# Reshaping a minibinder against a bacterial transcriptional regulator

The target was a transcriptional regulatory protein from Pseudomonadota: MSQSEICPEFERINQVLARVGDRWSVLLVISMARNGASRFNELKHRLGISQRMLSVTLKALERDGLVVRTHYPEIPPKVEYALSEMGLSFHAAVDALGYWAVENLEAIDLARASYDEG

The starting minibinder had 72 residues: NEQAKSALKKAEEFFEAHKDKFSEKHIKRYEKILKRLAKELDDSEDDDDDEAHFEILLSSEILLTAMERVAQ

The site was largely helical, with hydrophobic target residues such as L27, Y99 and V102 alongside charged R23, R34 and E103. Binder helix 3 covered most of it, helix 2 met target V102, E103 and L105, and helix 1 began beside target L47.

All structures and binding effects here were computed, so read them as predictions rather than measurements. Each step modified the incumbent, the best design so far. Residues belong to the binder unless marked as the target's.

## 1. E61L/I62Q

E61L/I62Q left predicted binding about level, and the starting design stayed. In helix 3, L61 traded a salt bridge with target R34 for packing against target I30, while Q62 only grazed target G98, where isoleucine had rested. Gains and losses may have cancelled.

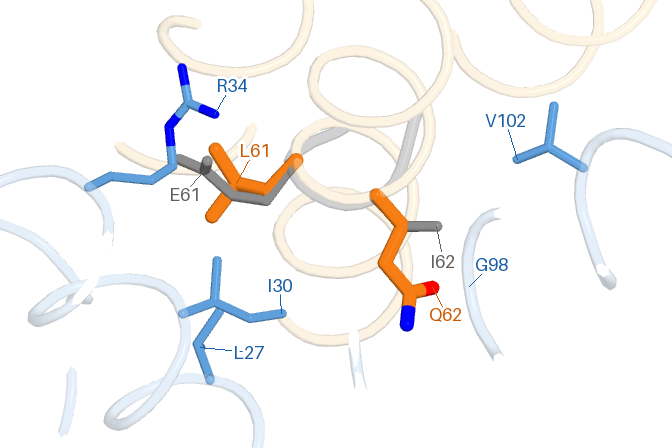
E61L/I62Q with target L27, I30, R34, G98 and V102; old side chains are gray, new ones orange and target residues blue. These views use one predicted model apiece and draw its polar contacts as dashes; the discussion ignores those that don't recur across predictions.

## 2. R29E/E61R

R29E/E61R was predicted to bind far worse. R29 had paired with target E103, and E61 with target R34. The variant could not be placed reliably, but reversing both charges plausibly turned attraction into repulsion.

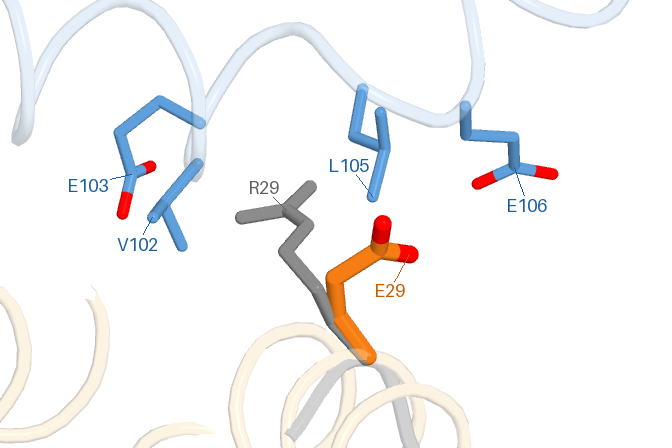
R29E with target V102, E103, L105 and E106.

## 3. E16A/D43E

E16A/D43E made little difference to expected affinity and was not kept. These positions, in helices 1 and 2, had no lasting contact with the target before or after.

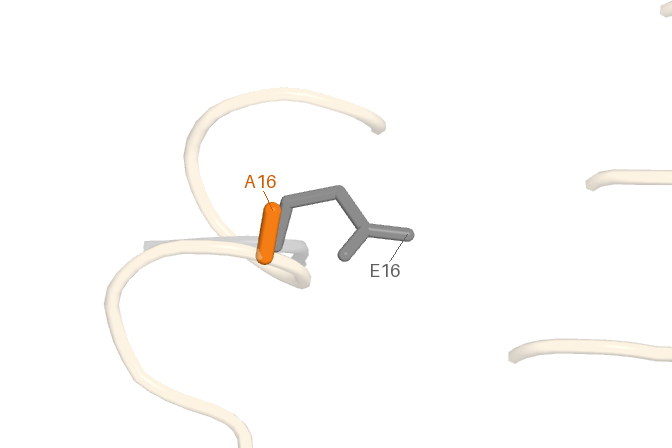
E16A, with no target residue near enough to draw.

## 4. Q3P/D20G/F54Y

Q3P/D20G/F54Y gave a better predicted binder, which became the incumbent. In helix 3, Y54 preserved the ring's packing against target R23, W24 and L27 and added a hydrogen bond to the target backbone at R23. P3 gave up glutamine's bond to the backbone of target H45 and lay against target R46 and L47. Position 20 remained off the interface. Tyrosine's hydroxyl offered an attractive explanation, though its effect was not isolated.

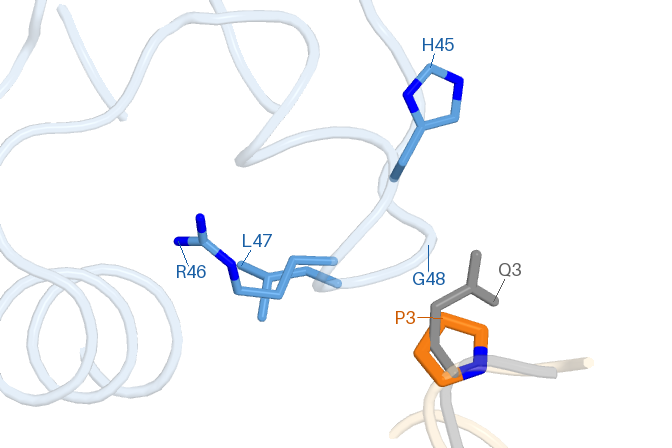
Q3P with target H45, R46, L47 and G48.

## 5. K32Y/I33V

The helix 2 pair K32Y/I33V was inferior by the score. Lysine had only brushed target E106, whereas Y32 lay against target L105, E106 and D109 and hydrogen-bonded to the last. V33 still met target L105. However, R29 lost its packing on target V102, and R36 approached the similarly positive target R112, changes that may have outweighed the gains.

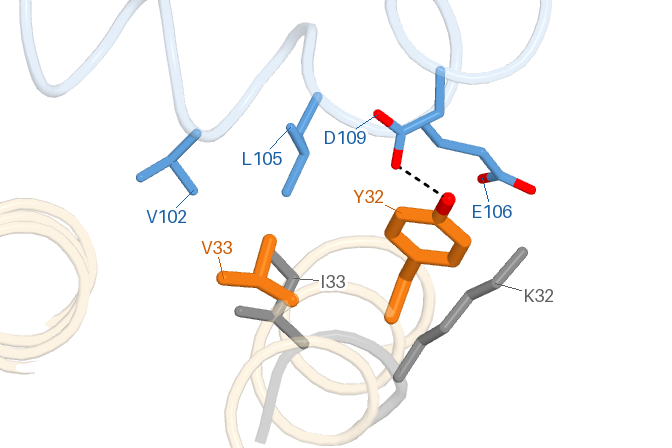
K32Y/I33V with target V102, L105, E106 and D109.

## 6. R29Y/L57F

R29Y/L57F was expected to reduce affinity sharply. Y29 gained hydrogen bonds to the target backbone but lost the salt bridge with target E103, perhaps a poor exchange beside an acidic patch. F57 met target L27 and L47 as leucine had, while P3 lost touch with target R46.

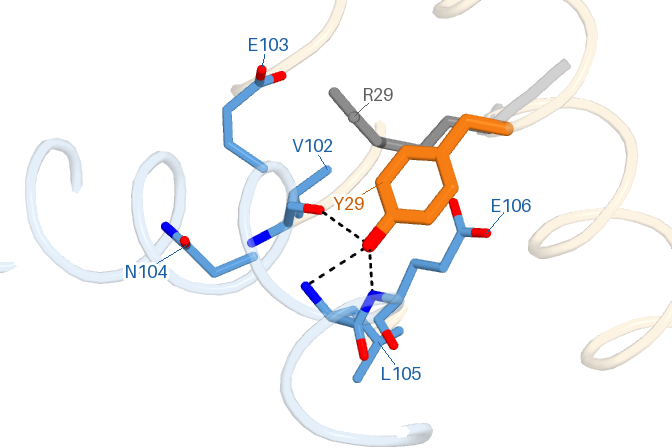
R29Y with target V102, E103, L105 and E106.

## 7. I33L/I62V

With I33L/I62V, the design was predicted to bind worse. L33 still touched target L105, V62 still touched target G98, and R29 gained packing against target E106. These contacts did not explain the decline.

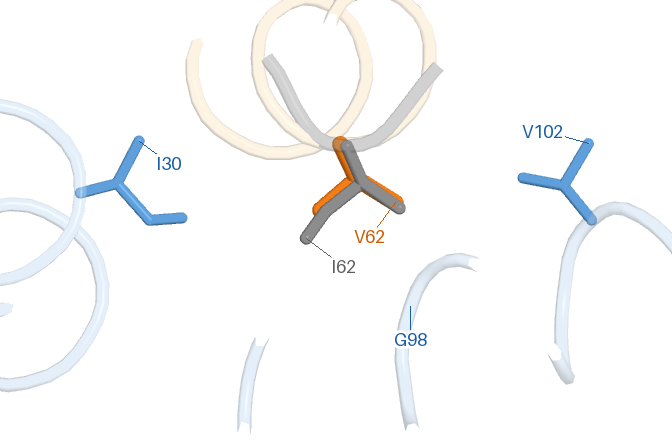
I62V with target I30, G98 and V102.

## 8. L57F/V70I

L57F/V70I produced a poorer predicted binder. Both helix 3 side chains grew without finding new partners: F57 stayed on target L27 and L47, and I70 on target Y99. As in step 6, phenylalanine may have fitted less comfortably than leucine, although it was never tested alone.

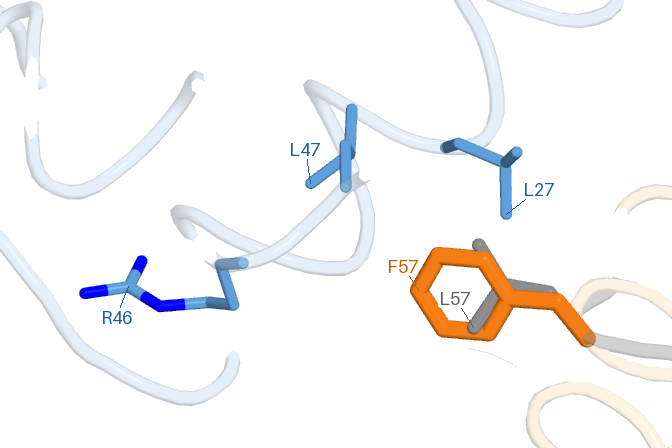
L57F with target L27, R46 and L47.

## 9. K10R/T65L

K10R/T65L was expected to enhance affinity and was carried forward. T65, in helix 3, had hydrogen-bonded to target R34 and touched target D95; L65 instead settled against target I30. In helix 1, R10 came near target R34, a like-charge approach unlikely to help. The new hydrophobic contact therefore seemed the likelier contributor.

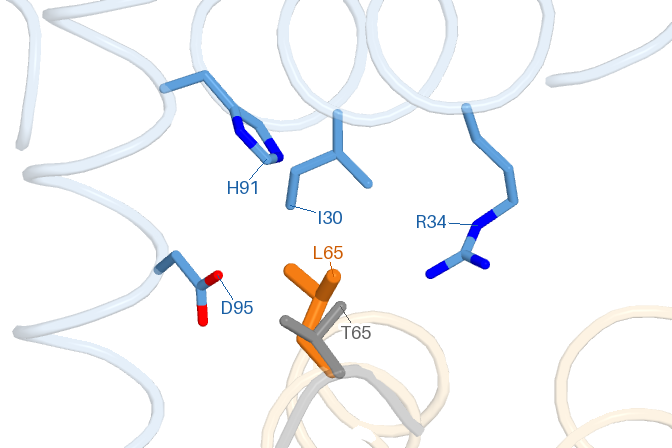
T65L with target I30, R34, H91 and D95.

## 10. L57M/L58V

By the score, L57M/L58V roughly tied with the incumbent, which stayed. Flexible M57 added target W24 to its neighbors, V58 remained on target L27, and R29 gained a salt bridge with target E106. Extra contacts did not guarantee a better prediction.

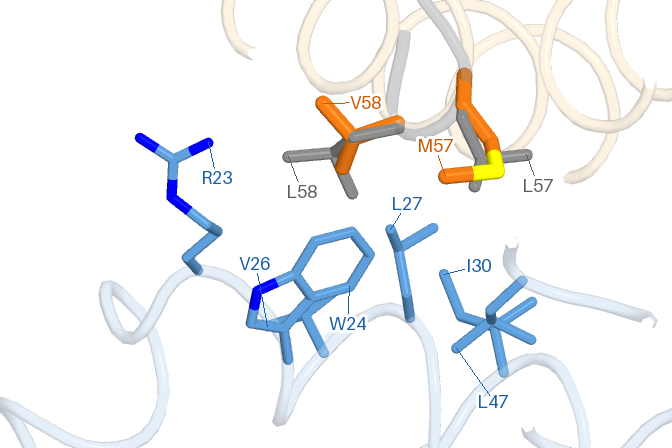
L57M/L58V with target W24, L27 and L47 among their neighbors.

## 11. P3E/E61M

P3E/E61M was predicted to bind worse. E3 retained proline's partners and added target G48, while M61 exchanged the salt bridge with target R34 for packing on target I30. A similar exchange had been tolerated in step 1, so the lost bridge was probably not the whole explanation.

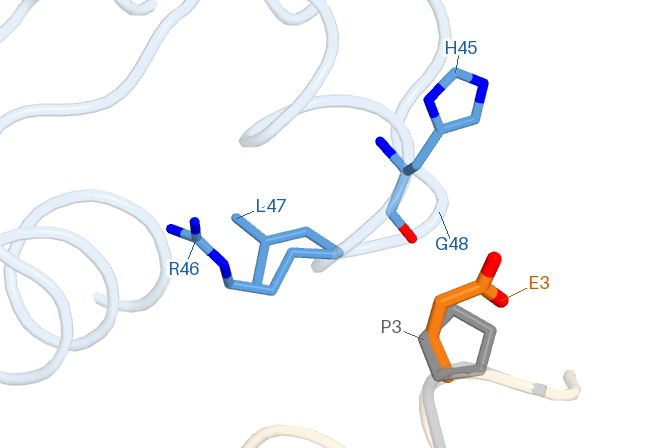
P3E with target H45, R46, L47 and G48.

## 12. P3L/E61R/E68Q

P3L/E61R/E68Q was far inferior by the score. No trustworthy bound arrangement emerged, leaving the new contacts unknown. E61 and E68 had both paired with target R34, so making one positive and the other neutral probably undermined that attraction.

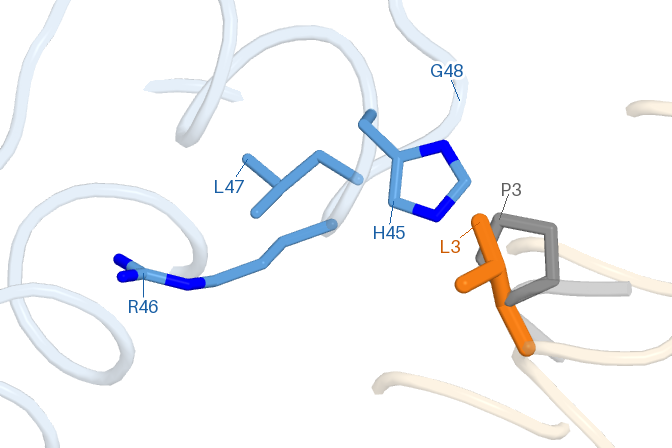
P3L with target H45, R46, L47 and G48.

## 13. P3I/E68P

P3I/E68P yielded a much poorer predicted binder. I3 kept only target L47, and P68 lost the salt bridge with target R34. Proline lacks the backbone NH that a helix needs after its first turn, so it may have distorted helix 3. Consistent with that, Y54 parted from target W24, and L57 from target L47.

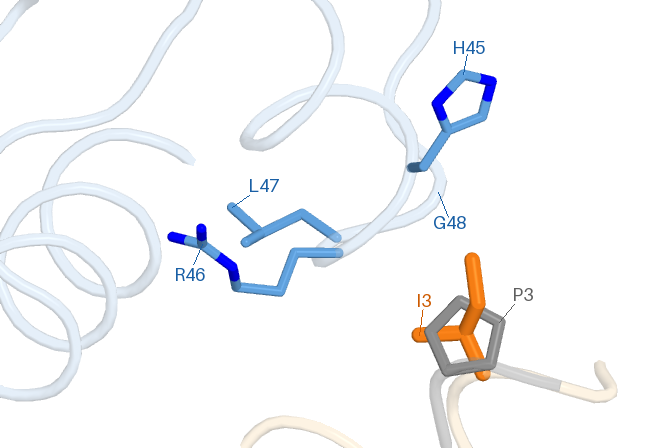
P3I with target H45, R46, L47 and G48.

## 14. L58I/I62Y/L63K

L58I/I62Y/L63K was expected to reduce affinity greatly. I58 stayed on target L27, Y62 reached target V94 as well as G98, and K63 pressed against target V102, which leucine had only skimmed. Meanwhile, H26 and R29 lost packing on target E103, and R29 on target V102. A bulky ring and a charge beside a hydrophobic surface may have displaced helix 2.

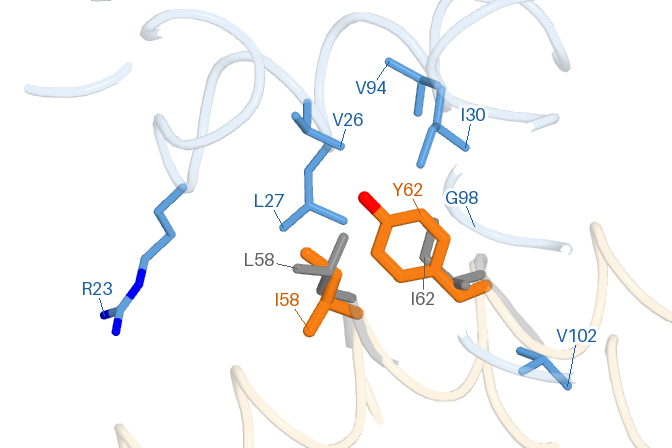
L58I/I62Y with target L27, V94, G98 and V102 among their neighbors.

## 15. R36K/L65E

R36K/L65E was superior by the score and became the incumbent. E65 maintained packing on target I30 and added a hydrogen bond to target H91, despite lying near the negative target D95. In helix 2, K36 lost arginine's salt bridge with target D109. Glutamate's carbon stem and polar tip may have suited this mixed surface, but the replacements were not tested separately.

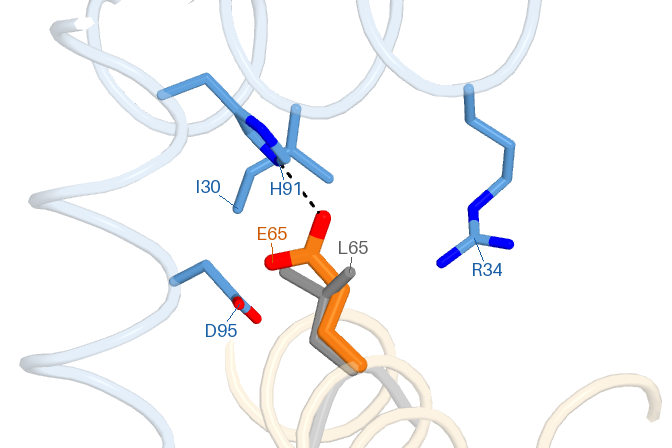
L65E with target I30, R34, H91 and D95.

## 16. R10W/E68L

R10W/E68L was predicted to bind worse. W10 removed a positive charge near target R34 but made only glancing contact. L68 lost the salt bridge to that arginine, and L63 slipped off target V102. E65 picked up a bridge to target R34, apparently without making up the difference.

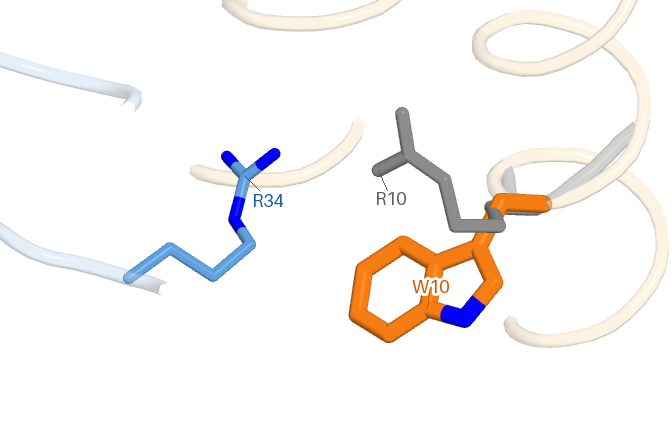
R10W with target R34.

## What the predictions favored

The best design came from step 15 and was predicted to bind far better than the start, with a confidently modeled interface. It carried Q3P/K10R/D20G/R36K/F54Y/T65E.

Its sequence was: NEPAKSALKRAEEFFEAHKGKFSEKHIKRYEKILKKLAKELDDSEDDDDDEAHYEILLSSEILLEAMERVAQ

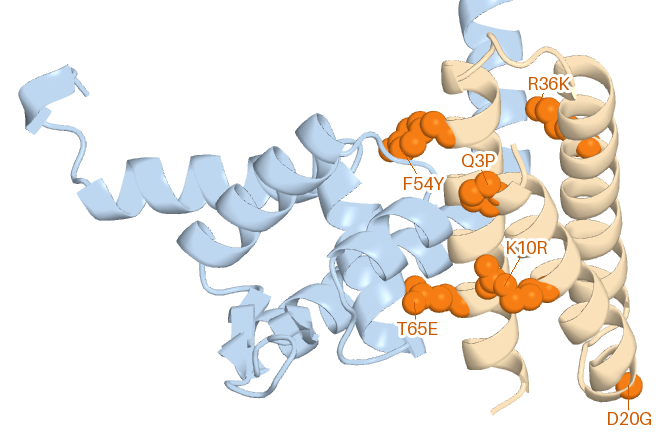
The final complex, with the target pale blue, the binder pale orange and side chains that differ from the start as orange spheres.

Because replacements came in groups, preferences at single positions remain inferences. Helix 3 carried most of the interface. The predictions favored tyrosine at 54 to combine packing with a backbone hydrogen bond, nonaromatic hydrophobic residues at 57 and 58 against target L27, and isoleucine at 62 over target G98. Position 65 did best reaching target I30 while bonding to target H91. L63, A66 and V70 supplied nonpolar cover around target Y99 and V102, supported by I33 on target L105 and P3 on target L47.

Around this core, the predictions favored complementary charges: R29 for target E103, E51 for target R23, and E61 and E68 for target R34. They argued against arginine at 61, proline at 68, giving up R29 or E68, aromatic bulk at 57 or 62, and lysine at 63.